Target, ribosomal-protein-S18p-alanine acetyltransferase from Ligilactobacillus: MAHTLKNIKERLANKIKVIFQDKSLDFDNKDIVINGVDYFLCRNVISTIPEMVAVEQRSQSEEDIWNYNTFQLCMRDQKKALYFGLRQDDQLIGFIGCRVNASMTRMRIMRLSVLPYPDREKVAVTLVNTLFDKAAETGVRSVFVQVRTGQERLGEFYRNIGFKKAETAKNSELNNEVIKYQFLVSEK

Starting design, a 66-residue minibinder: MAKLTREERTERQELKHFIYIKLQDAFEASISPLMGTGAIEEYYFYVSPRLRQMTLDELRELAKEV

Computed backbone of the complex, before any changes:
């Protein structure tokens, strides 16, 4: 009993330390210039969730907003989830989030949201291209995203970046039909 | 006033995260069983903007106290 309780407390302390240091998907913060504007490219963490929700509220339709709990669940496993964004004067302008599968061979874009500023599309492209660089560094072979069939402009955005429509399994037609788009990460 | 370096911008994000987690832990430890639905979300949405408004020096000083 006392031995087991001590182990539980030590595991909780280690989880707190892991929040600050664990980067199984490492990410280097850096300065980026987009169309003459300075941005800070920076990993997002649990404390970033209120800012990401604020971006959602200004950039997504009301019915499609991710709330605090959604981000918390999606970011729980920091070994397989990576969220990062672009900040202007410490304001979060846009972010992207992804998850890798257990074998680290496939990466799914979970969310992409950018404030409706003039350079919105260039910011979105920069975020996706940064994710591609990270996928290549990690050894991931493909990146994919699911787009609802009614979101034609979002599908066009991904196709213009270089994603290709993948085959759809008929068994997944029932709820919120989606189109899977895939990008094959080059071997070098 | 000079702009923050990349390292100082990184420190700023790390300090905001550290303070946020410390305040979250303290808030959760002080919560009564009578806590209302959404009170936790209102707390988090209150804290994050205040941390963004603080300077790096203010964040450094606050981190010593949490």
């Amino acid at each position: 009993m006392a031995h087991t309780l001590k182990n539980i407390k030590e595991r909780l302390a280690n989880k707190i330390k892991v929040i600050f240091q664990d980067k199984s998907l490492d990410f280097d913060n850096k300065d980026i210039v987009i169309n003459g504007v300075d941005y800070f490219l920076c990993r997002n963490v649990i404390s970033t969730i209120p800012e990401m929700v604020a971006v959602e509220q200004r950039s997504q339709s009301e019915e499609d907003i991710w709330n605090y709990n959604t981000f918390q669940l999606c970011m729980r496993d920091q070994k397989k989830a990576l969220y990062f964004g672009l900040r202007q004067d410490d304001q979060l302008i846009g972010f992207i989030g992804c998850r890798v599968n257990a074998s680290m061979t496939r990466m799914r874009i979970m969310r992409l949201s950018v404030l409706p500023y003039p350079d919105r599309e260039k910011v979105a492209v920069t975020l996706v291209n940064t994710l591609f660089d990270k996928a290549a560094e990690t050894g991931v072979r493909s990146v994919f995203v699911q787009v609802r069939t009614g979101q034609e402009r979002l599908g066009e955005f991904y196709r213009n970046i270089g994603f290709k429509k993948a085959e759809t399994a008929k068994n997944s037609e029932l709820n919120n039909e989606v189109i899977k788009y895939q990008f094959l990460v080059s071997e070098k | 006033m000079a702009k923050l370096t990349r390292e100082e911008r990184t420190e700023r994000q790390e300090l905001k995260h550290f303070i946020y987690i410390k305040l979250q832990d303290a808030f959760e430890a002080s919560i009564s069983p009578l806590m209302g639905t959404g009170a936790i979300e209102e707390y988090y949405f209150y804290v994050s903007p205040r941390l963004r408004q603080m300077t790096l020096d203010e964040l450094r000083e606050l981190a010593k106290e949490v």

The site spans target strands (Asp31, Phe40, Cys42, Arg87, Gln91), loops (Asn29, Val45, Asp89, Asp90) and helices (Ser47, Pro50, Glu51, Val53, Tyr68). The binder meets it with two helices. All structures and binding effects here are computed predictions, not measurements.

Round 1 tries R6D/R12Y/Q13D in the binder's first helix. Arg6 grazes target Asn29, Lys30, Asp31 and Phe40, Arg12 forms a salt bridge with target Asp90, and Gln13 hydrogen-bonds to that aspartate while resting against target Cys42 and Arg87. According to the prediction, these mutations make the binder far worse at holding the target. No reliable pose emerges. Removing a positive charge and adding a negative one near Asp90 may be responsible, though no mutation is isolated.

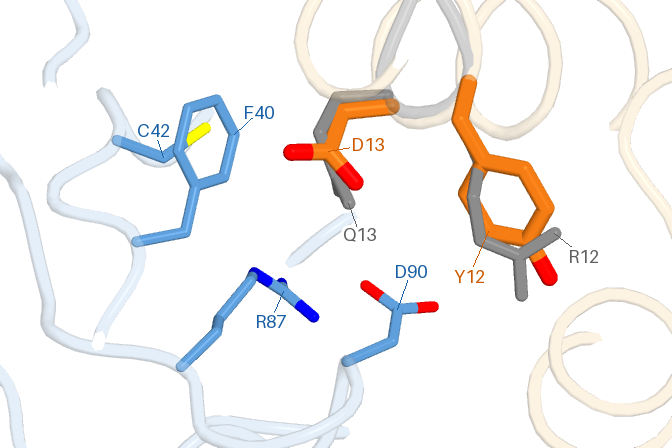
Q13D and R12Y overlaid on the earlier pose near target Phe40, Cys42, Arg87 and Asp90, with old side chains gray, new ones orange and target residues blue. The close-ups each come from a single predicted structure, whose polar contacts are dashed; only those that persist from model to model count as bonds in the text.

Round 2 applies R9V/Q13V/R52A to the starting design. Binder Arg9 pairs with target Asp31 and lies against Phe40, Gln13 hydrogen-bonds to target Asp90, and Arg52, in the second helix, bonds to the Asp90 backbone and touches target Gln91. Carrying these mutations, the binder is predicted to be severely impaired. It cannot be placed reliably, perhaps because small nonpolar side chains replace none of those polar links.

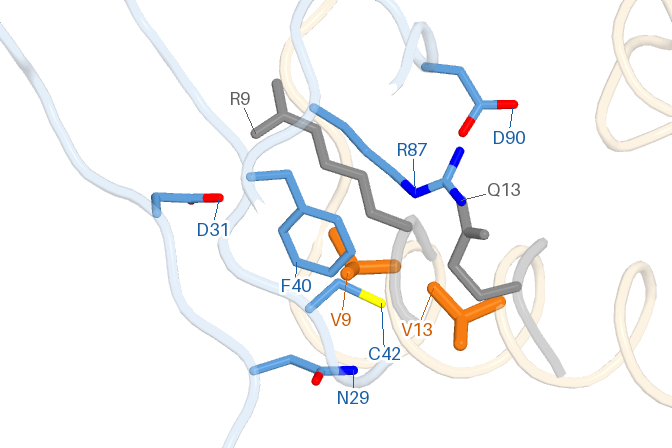
Q13V and R9V overlaid on the earlier pose near target Asp31, Phe40, Arg87 and Asp90.

Round 3 tests R6F, replacing the arginine that skims target Asn29, Lys30, Asp31 and Phe40. The modelled complex binds more tightly than the running best. Phe6 settles against target Asn29, Lys30 and Phe40, and binder Arg12 gains packing with target Asp90. An aromatic ring probably covers this patch better than a flexible, charged chain. R6F is carried forward.

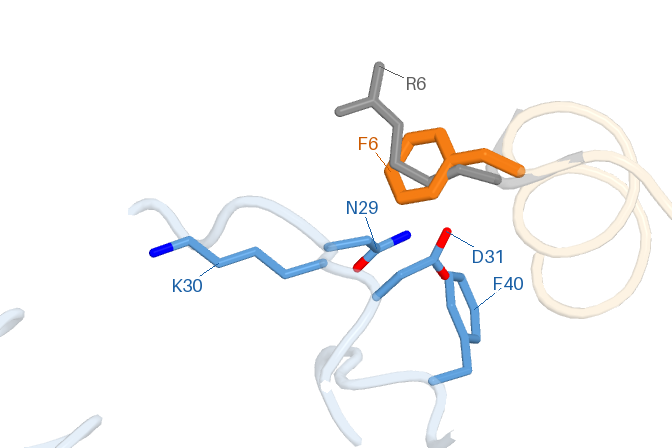
R6F beside target Asn29, Lys30, Asp31 and Phe40.

Round 4 makes R9M/R12M/R52K. Arg9 and Arg12 form salt bridges with target Asp31 and Asp90 respectively, while Arg52 hydrogen-bonds to the target backbone at Asp89 and Asp90. Evaluated computationally, the combination hurts binding badly and leaves no dependable pose. Methionine cannot form salt bridges and lysine offers fewer hydrogen-bond donors than arginine, so any of the three could contribute.

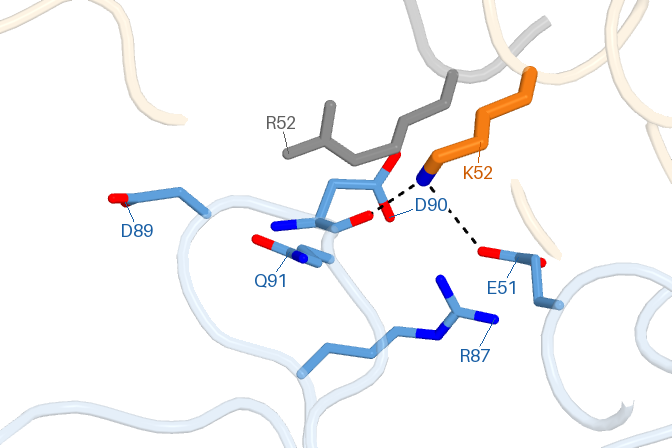
R52K beside target Glu51, Arg87, Asp89, Asp90 and Gln91.

Round 5 tries Q24Y, at a first-helix position with no lasting target contact. With Q24Y, predicted binding weakens. The tyrosine finds no stable partner either, so the contacts do not explain the loss.

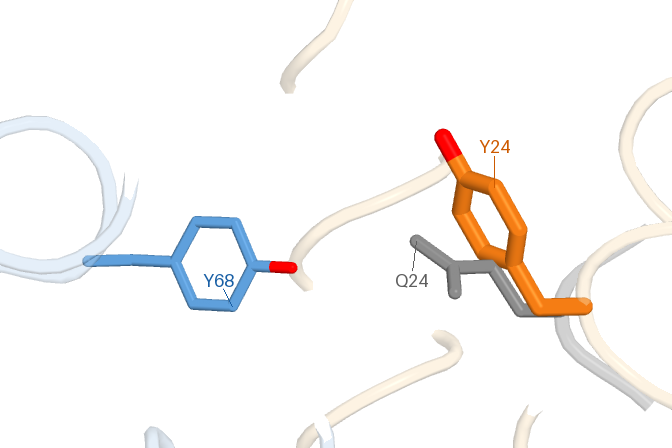
Q24Y shown with target Tyr68.

Round 6 tests R9L/Y20A/R52M. Arg9 engages target Asp31 and Phe40, Tyr20 touches target Ser47 and hydrogen-bonds to Tyr68, and Arg52 holds the target's Asp89–Asp90 backbone. The prediction has the binder about as good at holding the target as before. Leu9 keeps Phe40, Ala20 only brushes Ser47, and Met52 shifts to target Glu51. New contacts, from binder Phe6 to target Asp31 and from binder Glu14 to target Ile16 and Phe20, may offset the lost polar bonds. The set is not kept.

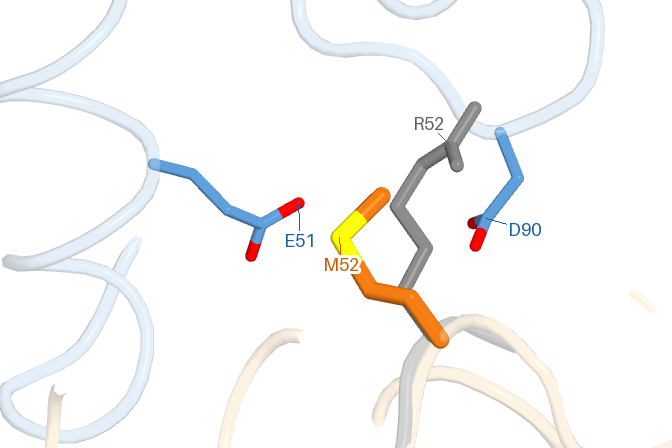
R52M near target Glu51 and Asp90, with the old binder overlaid on the new pose.

Round 7 makes F6R/K16Q/E41I. Phe6 covers the target's Phe40 patch, Lys16 pairs with target Asp90 close to the like-charged Arg87, and Glu41 lies against target Tyr68. Relative to the running best, this binder is greatly impaired in computed binding, and its pose is uncertain. The reversion undoes an earlier gain, and losing the lysine's salt bridge may add to the cost.

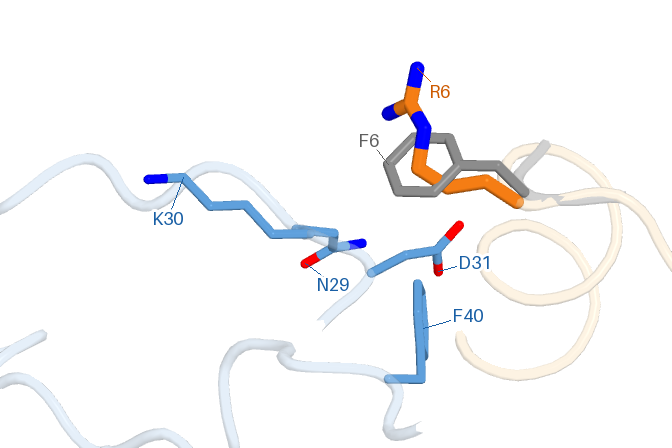
F6R overlaid on the earlier pose near target Asn29, Lys30, Asp31 and Phe40.

Round 8 isolates K16Q, neutralizing the first-helix lysine near target Asp90 and Arg87. The complex is predicted to bind far less tightly than the running best, with no trustworthy pose. Attraction to Asp90 apparently outweighs any repulsion from Arg87.

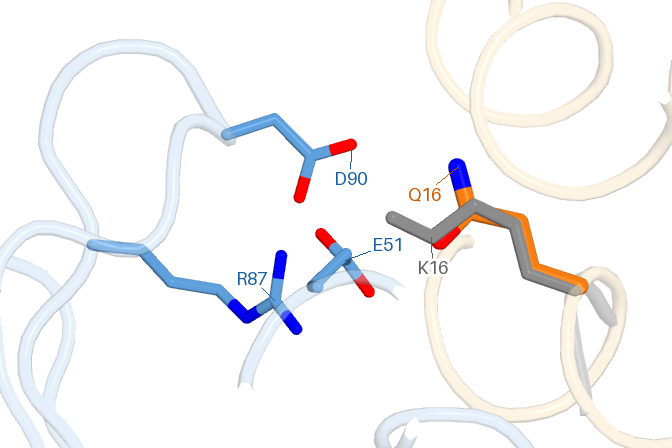
K16Q overlaid on the earlier pose near target Glu51, Arg87 and Asp90.

Round 9 tries Q13E, where the glutamine touches target Cys42 and Arg87 and hydrogen-bonds to Asp90. In the calculation, Q13E hurts binding severely, and no pose is well defined. Glutamate has nearly the same shape, but it probably puts a repelling charge where Asp90 had a hydrogen-bond donor.

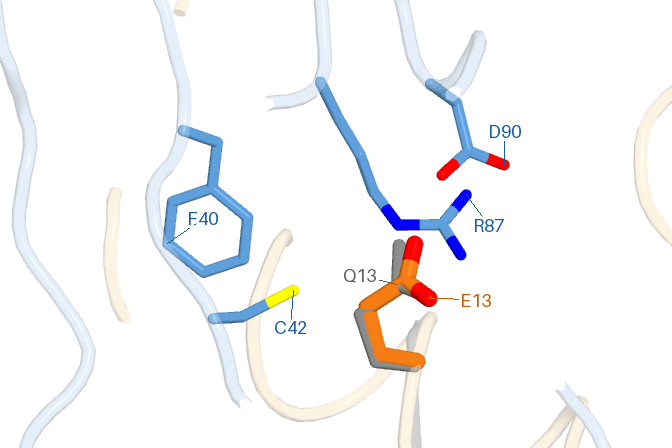
Q13E overlaid on the earlier pose near target Phe40, Cys42, Arg87 and Asp90.

Round 10 adds T10N/Y20F/E41I to the running best, still the R6F design. Thr10 hydrogen-bonds to target Asn29, Tyr20 touches target Ser47 and bonds to Tyr68, and Glu41 leans on that same tyrosine. With these mutations, modelled binding improves. Asn10 keeps the Asn29 bond, binder Phe20 meets target Ser47 and Pro50, and Ile41 stays against Tyr68. Nonpolar side chains may suit the proline and tyrosine rings better, although the credit cannot be divided. All three are carried forward.

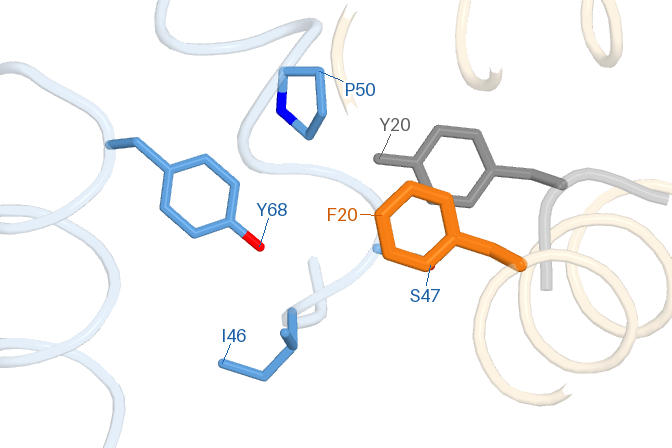
Y20F beside target Ile46, Ser47, Pro50 and Tyr68.

Round 11 repeats Q13E on this new background, where Gln13 touches target Phe40, Cys42 and Arg87 and still bonds to Asp90. According to the prediction, the binder becomes worse at holding the target. Glu13 gains a salt bridge with Arg87 but sits near the negative Asp90, and packing is lost between binder Arg12 and Asp90 and between binder Phe20 and target Pro50. The new bridge seems not to repay the repulsion and the missing hydrogen bond.

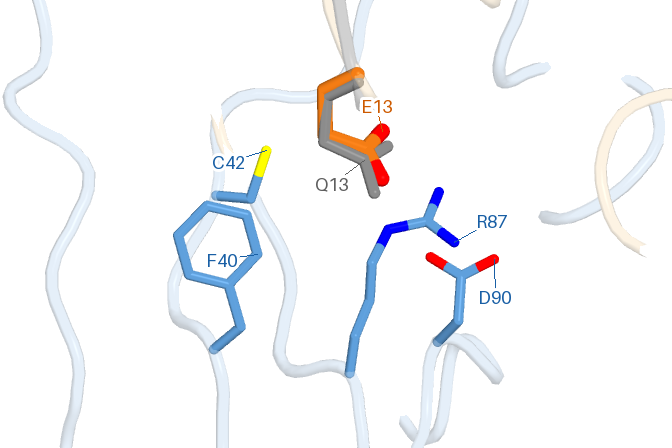
Q13E beside target Phe40, Cys42, Arg87 and Asp90.

Round 12 tests Y44A, at a second-helix tyrosine resting on target Tyr68. Carrying Y44A, the binder is greatly improved in predicted binding. Ala44 still touches Tyr68, so the contacts alone do not explain the gain. Possibly a methyl group fits where the large ring was crowded. Y44A is carried forward.

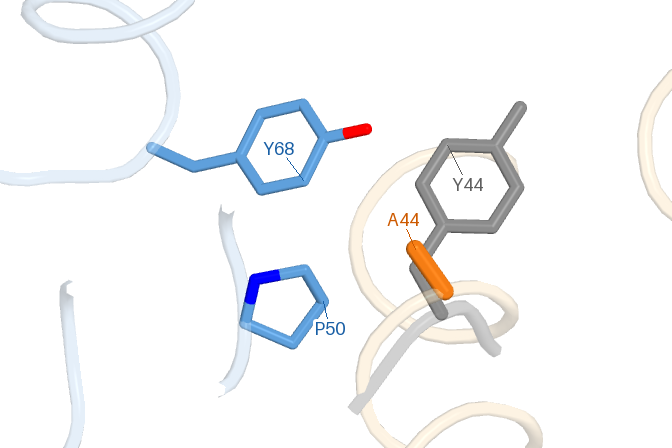
Y44A beside target Pro50 and Tyr68.

Round 13 makes H17Q/A44Y/S48D. His17 lies against target Val45 and hydrogen-bonds to Ser47, Ala44 touches target Tyr68, and Ser48 touches target Pro50. The modelled complex binds much less tightly than the running best. Gln17 keeps only Val45, Tyr44 returns to Tyr68, and Asp48 presses its charge close to target Glu51. Binder Arg52 also trades packing with target Asp90 for Glu51. The restored tyrosine probably costs much, and the lost bond and charge repulsion may add to it.

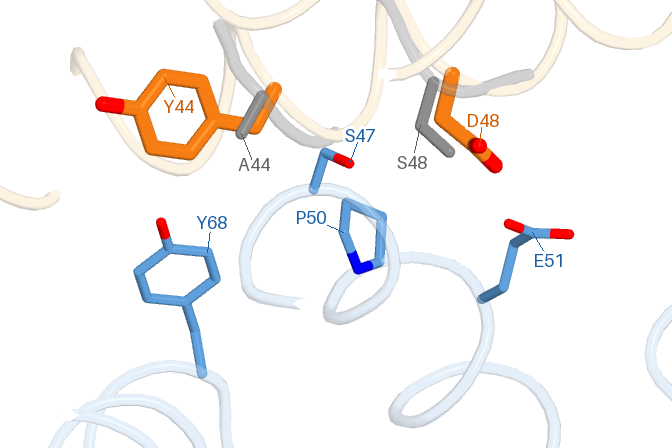
S48D and A44Y beside target Ser47, Pro50, Glu51 and Tyr68.

Round 14 tries K16R, at the lysine paired with target Asp90 near Arg87. On computed evaluation, it neither helps nor hurts binding appreciably. Arg16 keeps the salt bridge, suggesting that charge is what counts here. Its neighbours rearrange: binder Gln13 loses its contacts with Arg87 and Asp90, while binder Arg52 gives up packing against Asp90, pairs with target Glu51 and approaches Arg87. Lys16 stays.

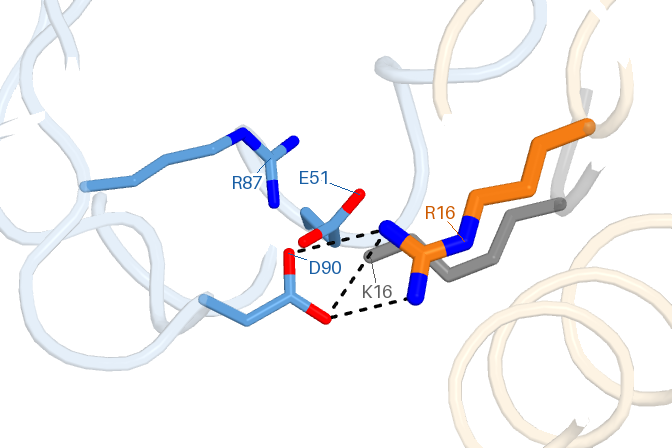
K16R beside target Glu51, Arg87 and Asp90.

Round 15 tests R12K, where the arginine lies against target Asp90 and forms a salt bridge with it. With R12K, predicted binding holds roughly steady. Lys12 preserves both interactions, so either positive side chain appears to serve. Arg12 stays.

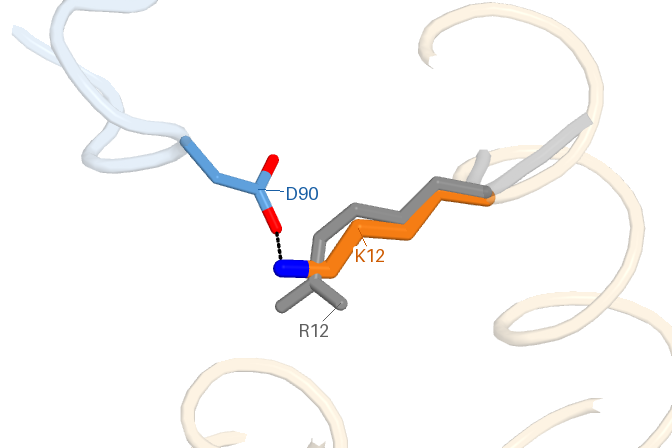
R12K beside target Asp90.

The overall best is the round 12 design, R6F/T10N/Y20F/E41I/Y44A, which has a confidently modelled interface and is predicted to bind far better than the start: MAKLTFEERNERQELKHFIFIKLQDAFEASISPLMGTGAIIEYAFYVSPRLRQMTLDELRELAKEV

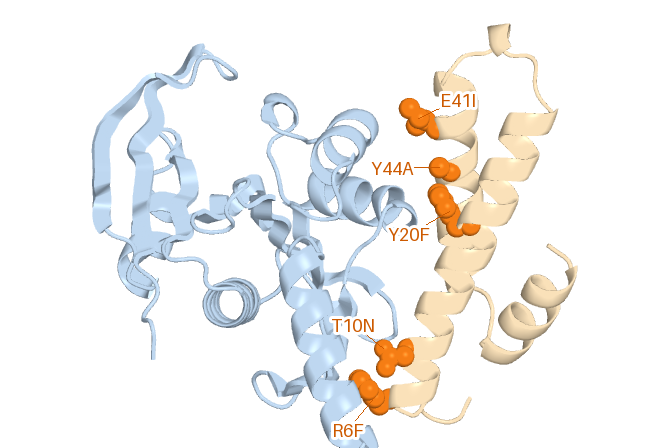
The final complex, with the target pale blue, the binder pale orange and side chains that differ from the start as orange spheres.

The predictions favor a binder that surrounds target Asp90 with positive side chains at positions 12 and 16, either lysine or arginine, and a neutral hydrogen-bonding glutamine at 13. Binder Arg9 and Arg52 add polar links, though one combination replaces both at little predicted cost. Asn10 and His17 supply hydrogen bonds to target Asn29 and Ser47, but neither is tested alone.

Around that polar centre, the models favor phenylalanine at binder position 6 against target Phe40, and a largely nonpolar face toward target Ser47, Pro50 and Tyr68. That face comprises binder Phe20 and Ile41, supported only as part of a set, the unchanged Phe45, and a small alanine at 44. The predictions argue against an acid at binder position 13, loss of the positive charge at 16, and tyrosine at 24 or 44. Less certainly, since the evidence comes from combined mutations, they also disfavor a neutral residue at 12 and an acid at 48 beside target Glu51.